The target is a Knr4/Smi1-like domain-containing protein from the PVC group.

Target sequence: MPDRYTEKKALLPSSYVEFMETFNGWEGDLGEVLGYIALWDRESIHERWIDYEMAQNLNDRWFSFGSNGGGEMLCFDLASGGDRIFWIPFVGMSGEEAILRSHTFKTIADRIGEIHGS

Starting minibinder: MDEIKEKMYNKLADVFPLMKEAREKKFKEIVKKMTKEEKEVLYELLKELKKKQKSSIINELMKIVEEN

Backbone model:
Amino acid sequence: MPDRYTEKKALLPSSYVEFMETFNGWEGDLGEVLGYIALWDRESIHERWIDYEMAQNLNDRWFSFGSNGGGEMLCFDLASGGDRIFWIPFVGMSGEEAILRSHTFKTIADRIGEIHGS
Amino acid sequence: MDEIKEKMYNKLADVFPLMKEAREKKFKEIVKKMTKEEKEVLYELLKELKKKQKSSIINELMKIVEEN
Repeated sequence: MPDRYTEKKALLPSSYVEFMETFNGWEGDLGEVLGYIALWDRESIHERWIDYEMAQNLNDRWFSFGSNGGGEMLCFDLASGGDRIFWIPFVGMSGEEAILRSHTFKTIADRIGEIHGS
Repeated sequence: MDEIKEKMYNKLADVFPLMKEAREKKFKEIVKKMTKEEKEVLYELLKELKKKQKSSIINELMKIVEEN
């Protein structure tokens, strides 16, 4: 059985797939605008998909890939595509609670690249 | 009462992101330190969440509250 990342890879933003090939998880404080970000590795993505029963609560539309450290998960909307980031709360988890963020995954990846001297 | 409910929501937000074993261990520790009123508010909040979110996590947490 493929893990959640592998199952959805063809639908995921190229900026995210390229990031995962380099880092496969990352965690840190990205400053006042982006805040604290935890980006889960492939194994953690799958384990949380199972443990949180995300298929039941978020169905196939949403792909959860991280946390902001403040009670929300970071998600892509696979129905619309692209690398727009949504926050969905862990408590009361539902696509109806999704909040579109002003930044995209490329913004996050670029900032992490800056931190690592690229 | 609104303050207690907000406090209990924040306690849930602290444990939900944890994986199952760590989540249950930390939640049990938190519940053991709660007052009777806090546990009652927390349990009602979990019942409300159960109506919105279909997850075994909520049932597991409710059981921990009942047992402690």

Nothing here is measured in a lab: the structures and all changes in binding are computational predictions.

## Mutant 1: positions 54 and 58

We substitute K54→P and I58→V in the binder, and the mutant outperforms the starting design in silico. In the loop before helix 4, K54 makes a backbone hydrogen bond to target N57. Proline bonds to target Q56 instead and rests its ring against that residue. Position 58, in helix 4, has no lasting contact either way, so the contacts say little about why the pair helps. This becomes the running best.

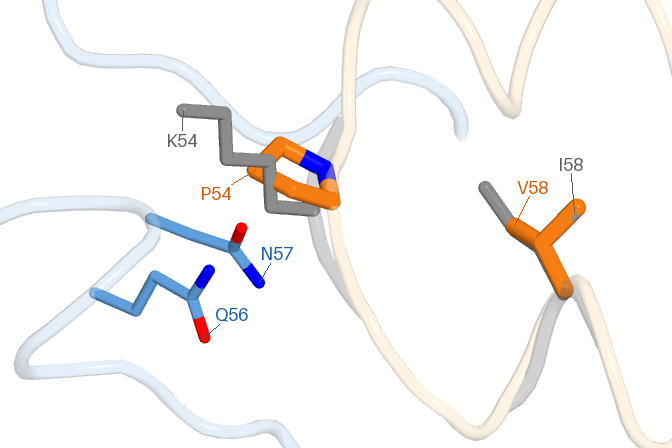
K54→P and I58→V near target Q56 and N57, with old side chains gray, new ones orange and target residues blue. Dashes in these pictures mark polar contacts in a single prediction; a bond that most other predictions lack is treated as absent in the text.

## Mutant 2: positions 49 and 57

L49→F with I57→A is inferior to the running best by the score. In the running best, L49 of helix 3 lies against target V91, and I57 of helix 4 against target Y52. The mutant cannot be placed reliably, so its contacts are unknown. Phenylalanine may crowd one hydrophobic contact, or alanine may fall short of the other. We keep neither.

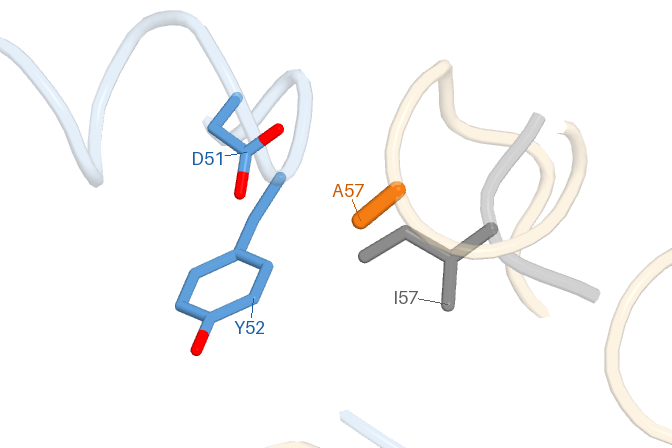
I57→A beside target D51 and Y52.

## Mutant 3: positions 13 and 49

Together, A13→N and L49→I are predicted to improve binding greatly. In helix 1, A13 only grazes target V91, while asparagine also brushes target G70 and G71. Isoleucine keeps leucine's contact with V91, using the same volume branched differently. Nearby, binder K52 gains contact with target G92 and E97, including a salt bridge to the latter. Helix 3 may be better seated, though neither substitution can claim the credit alone. Both carry forward.

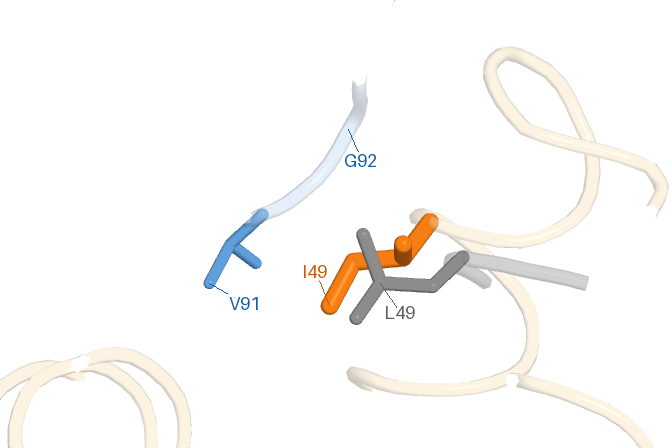
L49→I beside target V91 and G92.

## Mutant 4: positions 19 and 57

With M19→L and I57→F, the mutant is superior by the score. In the loop after helix 1, leucine covers target E47, R48 and D51 as methionine did, with a less flexible side chain. F57 only skims target D51, Y52 and E53, whereas isoleucine sat firmly against Y52.

The gain may come from new hydrogen bonds close by: binder Q53 reaches the backbone of target F90, and binder S55 reaches target N57 and the backbone of Y52. This is the new running best.

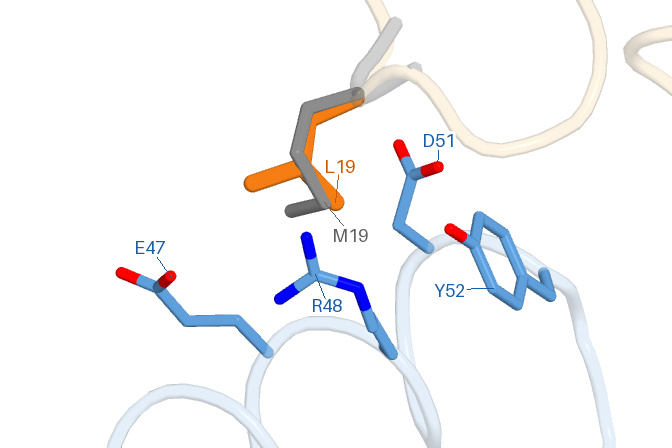
M19→L among target E47, R48, D51 and Y52.

## Mutant 5: positions 13 and 18

N13→L and L18→Q underperform badly in silico. N13 gives up its light contacts with target G70, G71 and V91, and loop position 18 loses its slight hold on target D51 and Y52. The binder shifts, L12 leaves target V91, and binder S55 loses its hydrogen bonds. Even marginal residues may therefore help set the orientation. The running best stands.

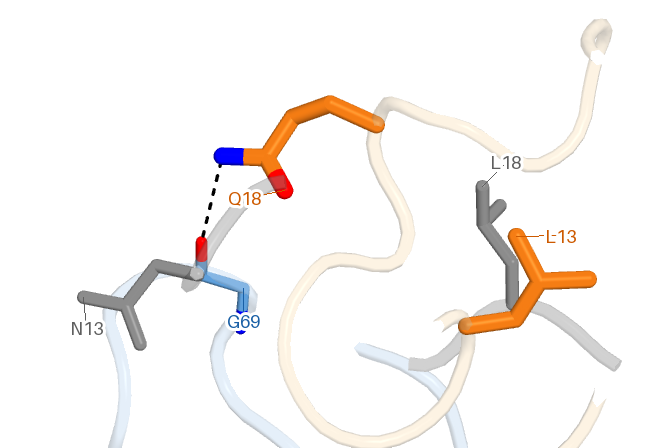
L18→Q and N13→L near target G69, with the old binder laid onto the new pose.

## Mutant 6: positions 17 and 53

The pair P17→K and Q53→W is predicted to impair binding severely. Both are loop positions. P17 sits against target F90 and makes a backbone hydrogen bond to target Y52. Q53 lies along target G92 and M93, bonding to their backbone and that of F90. No trustworthy pose emerges for the mutant. Lysine lacks proline's rigidity, and tryptophan probably cannot reproduce the bonds of a slender amide. Both are dropped.

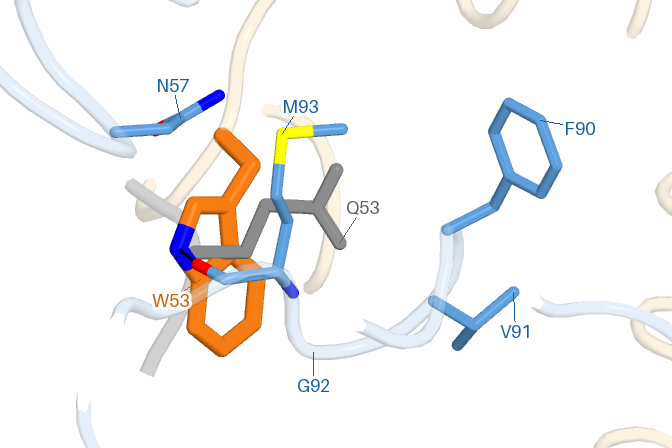
Q53→W near target N57, F90, V91, G92 and M93.

## Mutant 7: positions 17 and 55

P17→Q with S55→I is far inferior by the score, and we discard it. Again the binder's placement is uncertain. Glutamine removes the proline ring that meets target F90, while isoleucine removes the loop hydroxyl suited to bonding with target Y52 and N57. Either loss could account for the result.

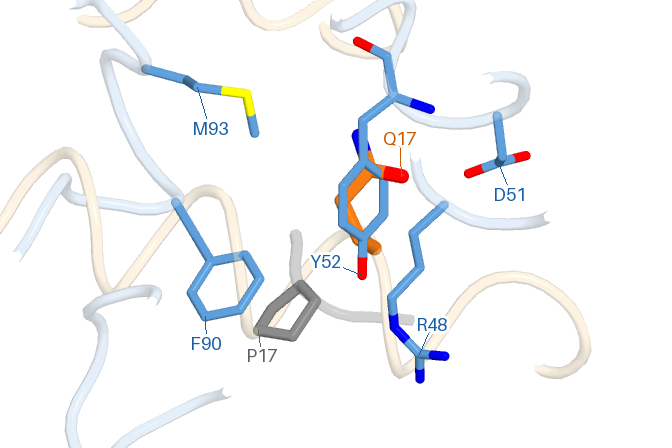
P17→Q, laid onto the running best's pose, near target R48, D51, Y52, F90 and M93.

## Mutant 8: positions 56 and 57

Substituting S56→D and F57→A gives a large predicted loss of binding. At the start of helix 4, S56 bonds to target E53 through both backbone and side chain, and F57 skims target D51, Y52 and E53. The mutant has no dependable pose. Aspartate would bring a negative charge up to a glutamate, and alanine would leave little to cover Y52, as in mutant 2. Neither is kept.

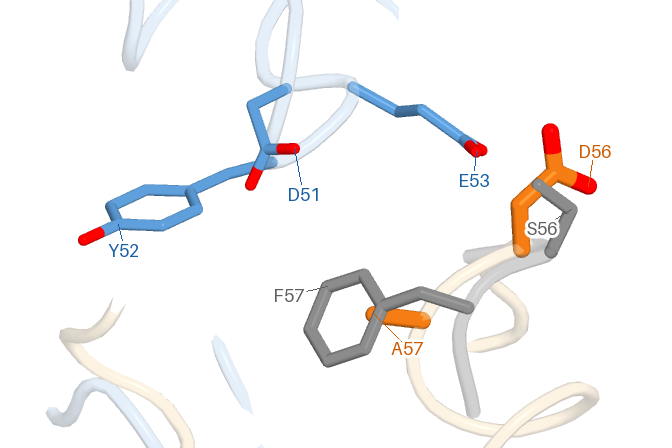
S56→D and F57→A, laid onto the running best's pose, near target D51, Y52 and E53.

## Mutant 9: positions 2 and 54

D2→S and P54→K outperform the running best in silico. Position 2, at the binder's N-terminus, stays clear of the target. Restoring K54 trades proline's contacts with target Q56 for the original backbone bond to target N57, and binder Q53 loses its bond to target F90. These contacts do not explain the gain, but they suggest proline is dispensable here. Both substitutions join the running best.

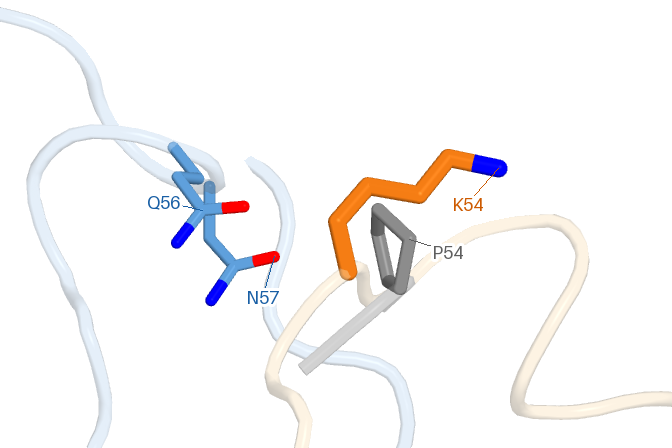
P54→K beside target Q56 and N57.

## Mutant 10: positions 16 and 56

By the score, F16→I with S56→H is much inferior. In helix 1, isoleucine still meets target F90 and V91. Histidine preserves serine's bonds to target E53 and also leans against it. Binder S55 gains contacts, while L19 loses target R48. So little is lost that the size of the drop is hard to explain, although isoleucine may cover F90 less well than an aromatic ring. We retain F16 and S56.

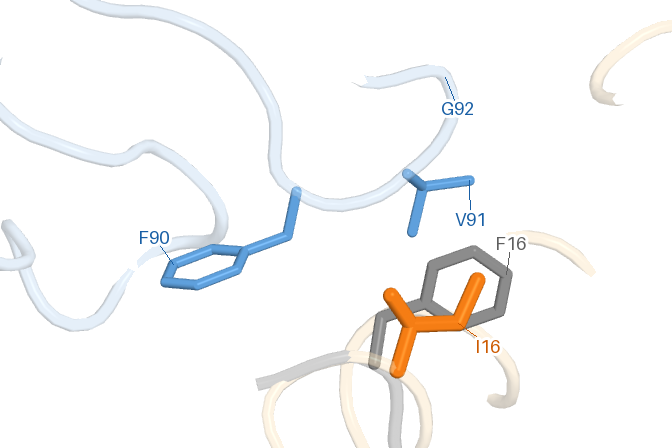
F16→I beside target F90, V91 and G92.

## Mutant 11: positions 16 and 52

F16→M and K52→L are predicted to impair binding sharply. Methionine keeps target F90 but leaves V91 for Y52. In helix 3, leucine cannot form lysine's salt bridge and loses target E97 altogether. Binder L12 also comes off V91, and P17 moves its backbone bond from target Y52 to R48. The new contacts apparently do not repay the lost charge pair and hydrophobic cover, and the running best is unchanged.

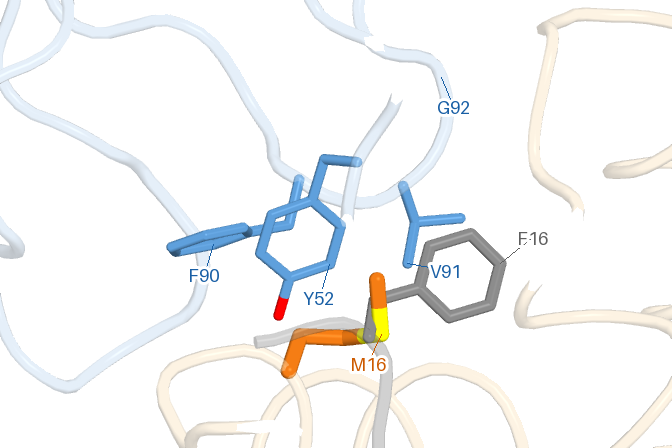
F16→M near target Y52, F90, V91 and G92.

## Mutant 12: positions 12 and 18

In silico, L12→H with L18→Y underperforms by a wide margin. In helix 1, the more polar histidine abandons leucine's contact with target V91. Y18 turns a glancing contact into a backbone bond to target Y52, but binder P17 and S55 lose theirs to that residue, and binder K52 loses its salt bridge. One new bond seems a poor exchange for these, and we keep both leucines.

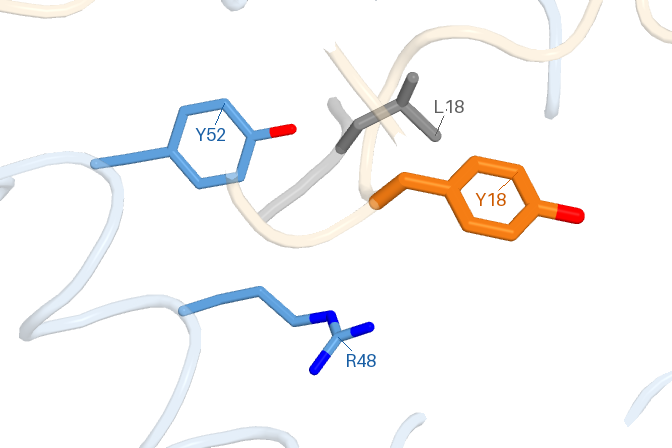
L18→Y beside target R48 and Y52.

## Mutant 13: positions 12 and 54

The mutant carrying L12→F and K54→R is markedly inferior by the score. Phenylalanine also loses target V91, which suggests position 12 needs leucine's shape as well as its hydrophobicity. Arginine keeps the charge but loses the backbone bond to target N57 and merely brushes Q56. Binder Y9 gains bonds to target G71 and V91, while binder S55 and S56 lose hydrogen bonds. Neither substitution carries forward.

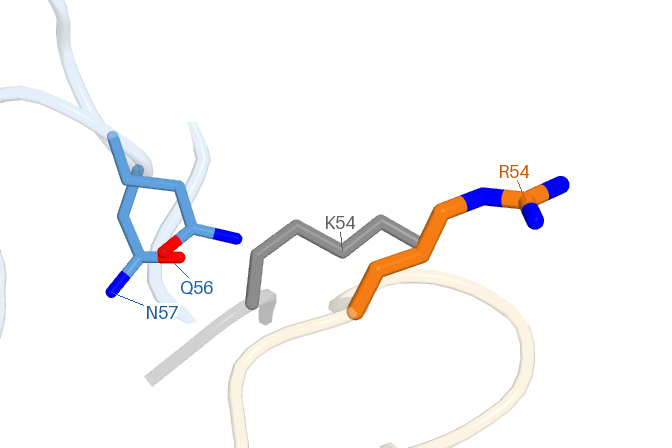
K54→R beside target Q56 and N57.

## Mutant 14: positions 43 and 55

Y43→K and S55→A underperform the running best in silico. Position 43, in helix 3, makes no persistent target contact with either residue. Alanine touches target E53 but lacks serine's hydrogen bonds to target Y52 and N57. The missing hydroxyl is the likelier cause, consistent with mutant 7, though Y43 could matter to the fold. We set both aside.

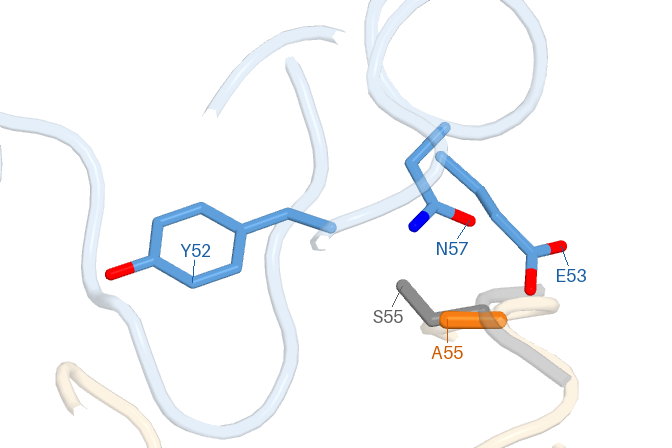
S55→A near target Y52, E53 and N57.

## Mutant 15: positions 17 and 49

For P17→G with I49→W, the prediction is heavily impaired binding. Glycine makes backbone bonds to target R48 and Y52 but has no ring to offer F90. Tryptophan still contacts target V91, yet binder Y9 and L12 both lose it, and S55 loses its bond to target Y52. A large aromatic at 49 may crowd its neighbours, as suspected in mutant 2, and glycine may loosen the loop. Both are rejected.

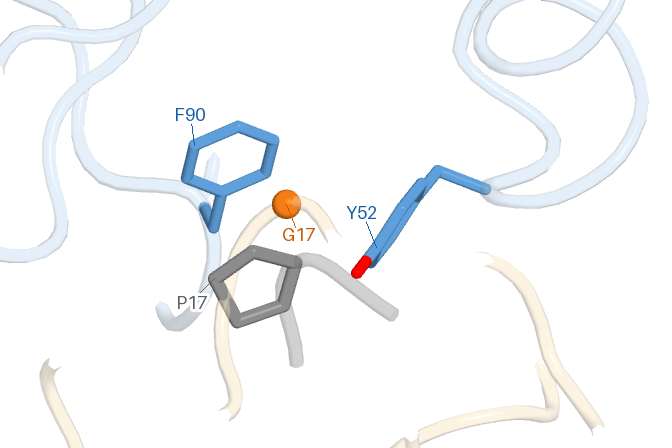
P17→G beside target Y52 and F90.

## Mutant 16: positions 9 and 23

Y9→K with R23→F scores as far inferior and is not kept. Y9, in helix 1, lies against target V91, and R23, in helix 2, forms a salt bridge with target D51. The mutant's pose is unresolved. Placing a charge by the valine and a hydrophobic ring by the aspartate plausibly mismatches both sites.

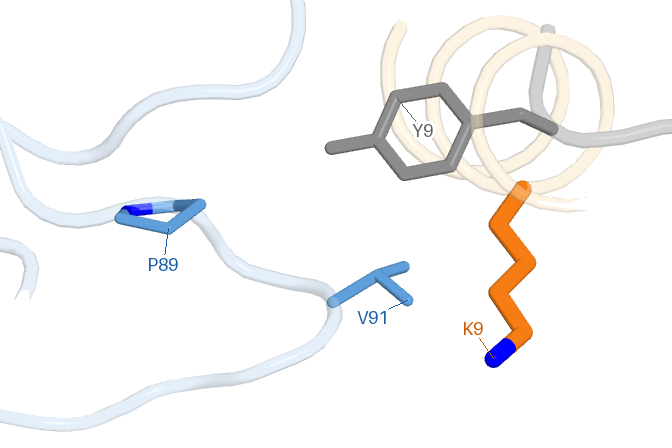
Y9→K beside target P89 and V91.

## What the target wants

The best design overall is mutant 9, which carries D2→S, A13→N, M19→L, L49→I, I57→F and I58→V. It far outperforms the start in silico, and its interface is predicted with confidence.

Final sequence: MSEIKEKMYNKLNDVFPLLKEAREKKFKEIVKKMTKEEKEVLYELLKEIKKKQKSSFVNELMKIVEEN

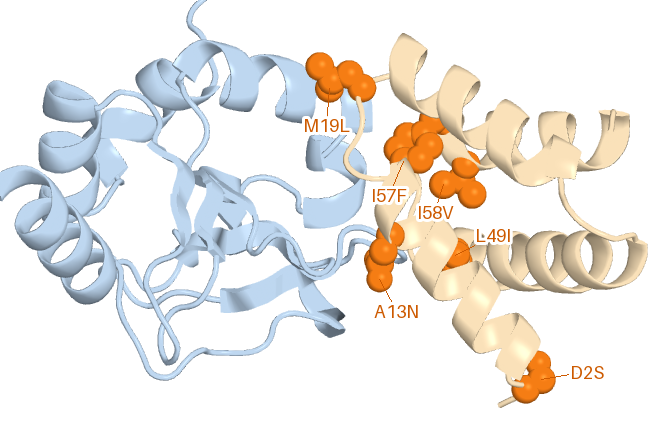
The final complex, with the target pale blue, the binder pale orange and side chains that differ from the start as orange spheres.

Since substitutions come in pairs, preferences at single positions remain inferences. The predictions favor a hydrophobic cluster around target F90 and V91, built from binder Y9, L12, F16, P17 and I49. They also favor binder L19 across target E47, R48 and D51, and a sizeable hydrophobe such as F57 against target Y52.

Around these, they favor two salt bridges, from binder R23 to target D51 and from binder K52 to target E97. The binder's 53–56 stretch supplies hydrogen bonds: Q53 to the backbone of target G92 and M93, the K54 backbone to target N57, and two small serines to target Y52, E53 and N57.

The predictions argue against rings at binder positions 12 and 49, alanine at 57, replacing F16 or P17, removing either salt bridge, and giving up the serines at 55 and 56.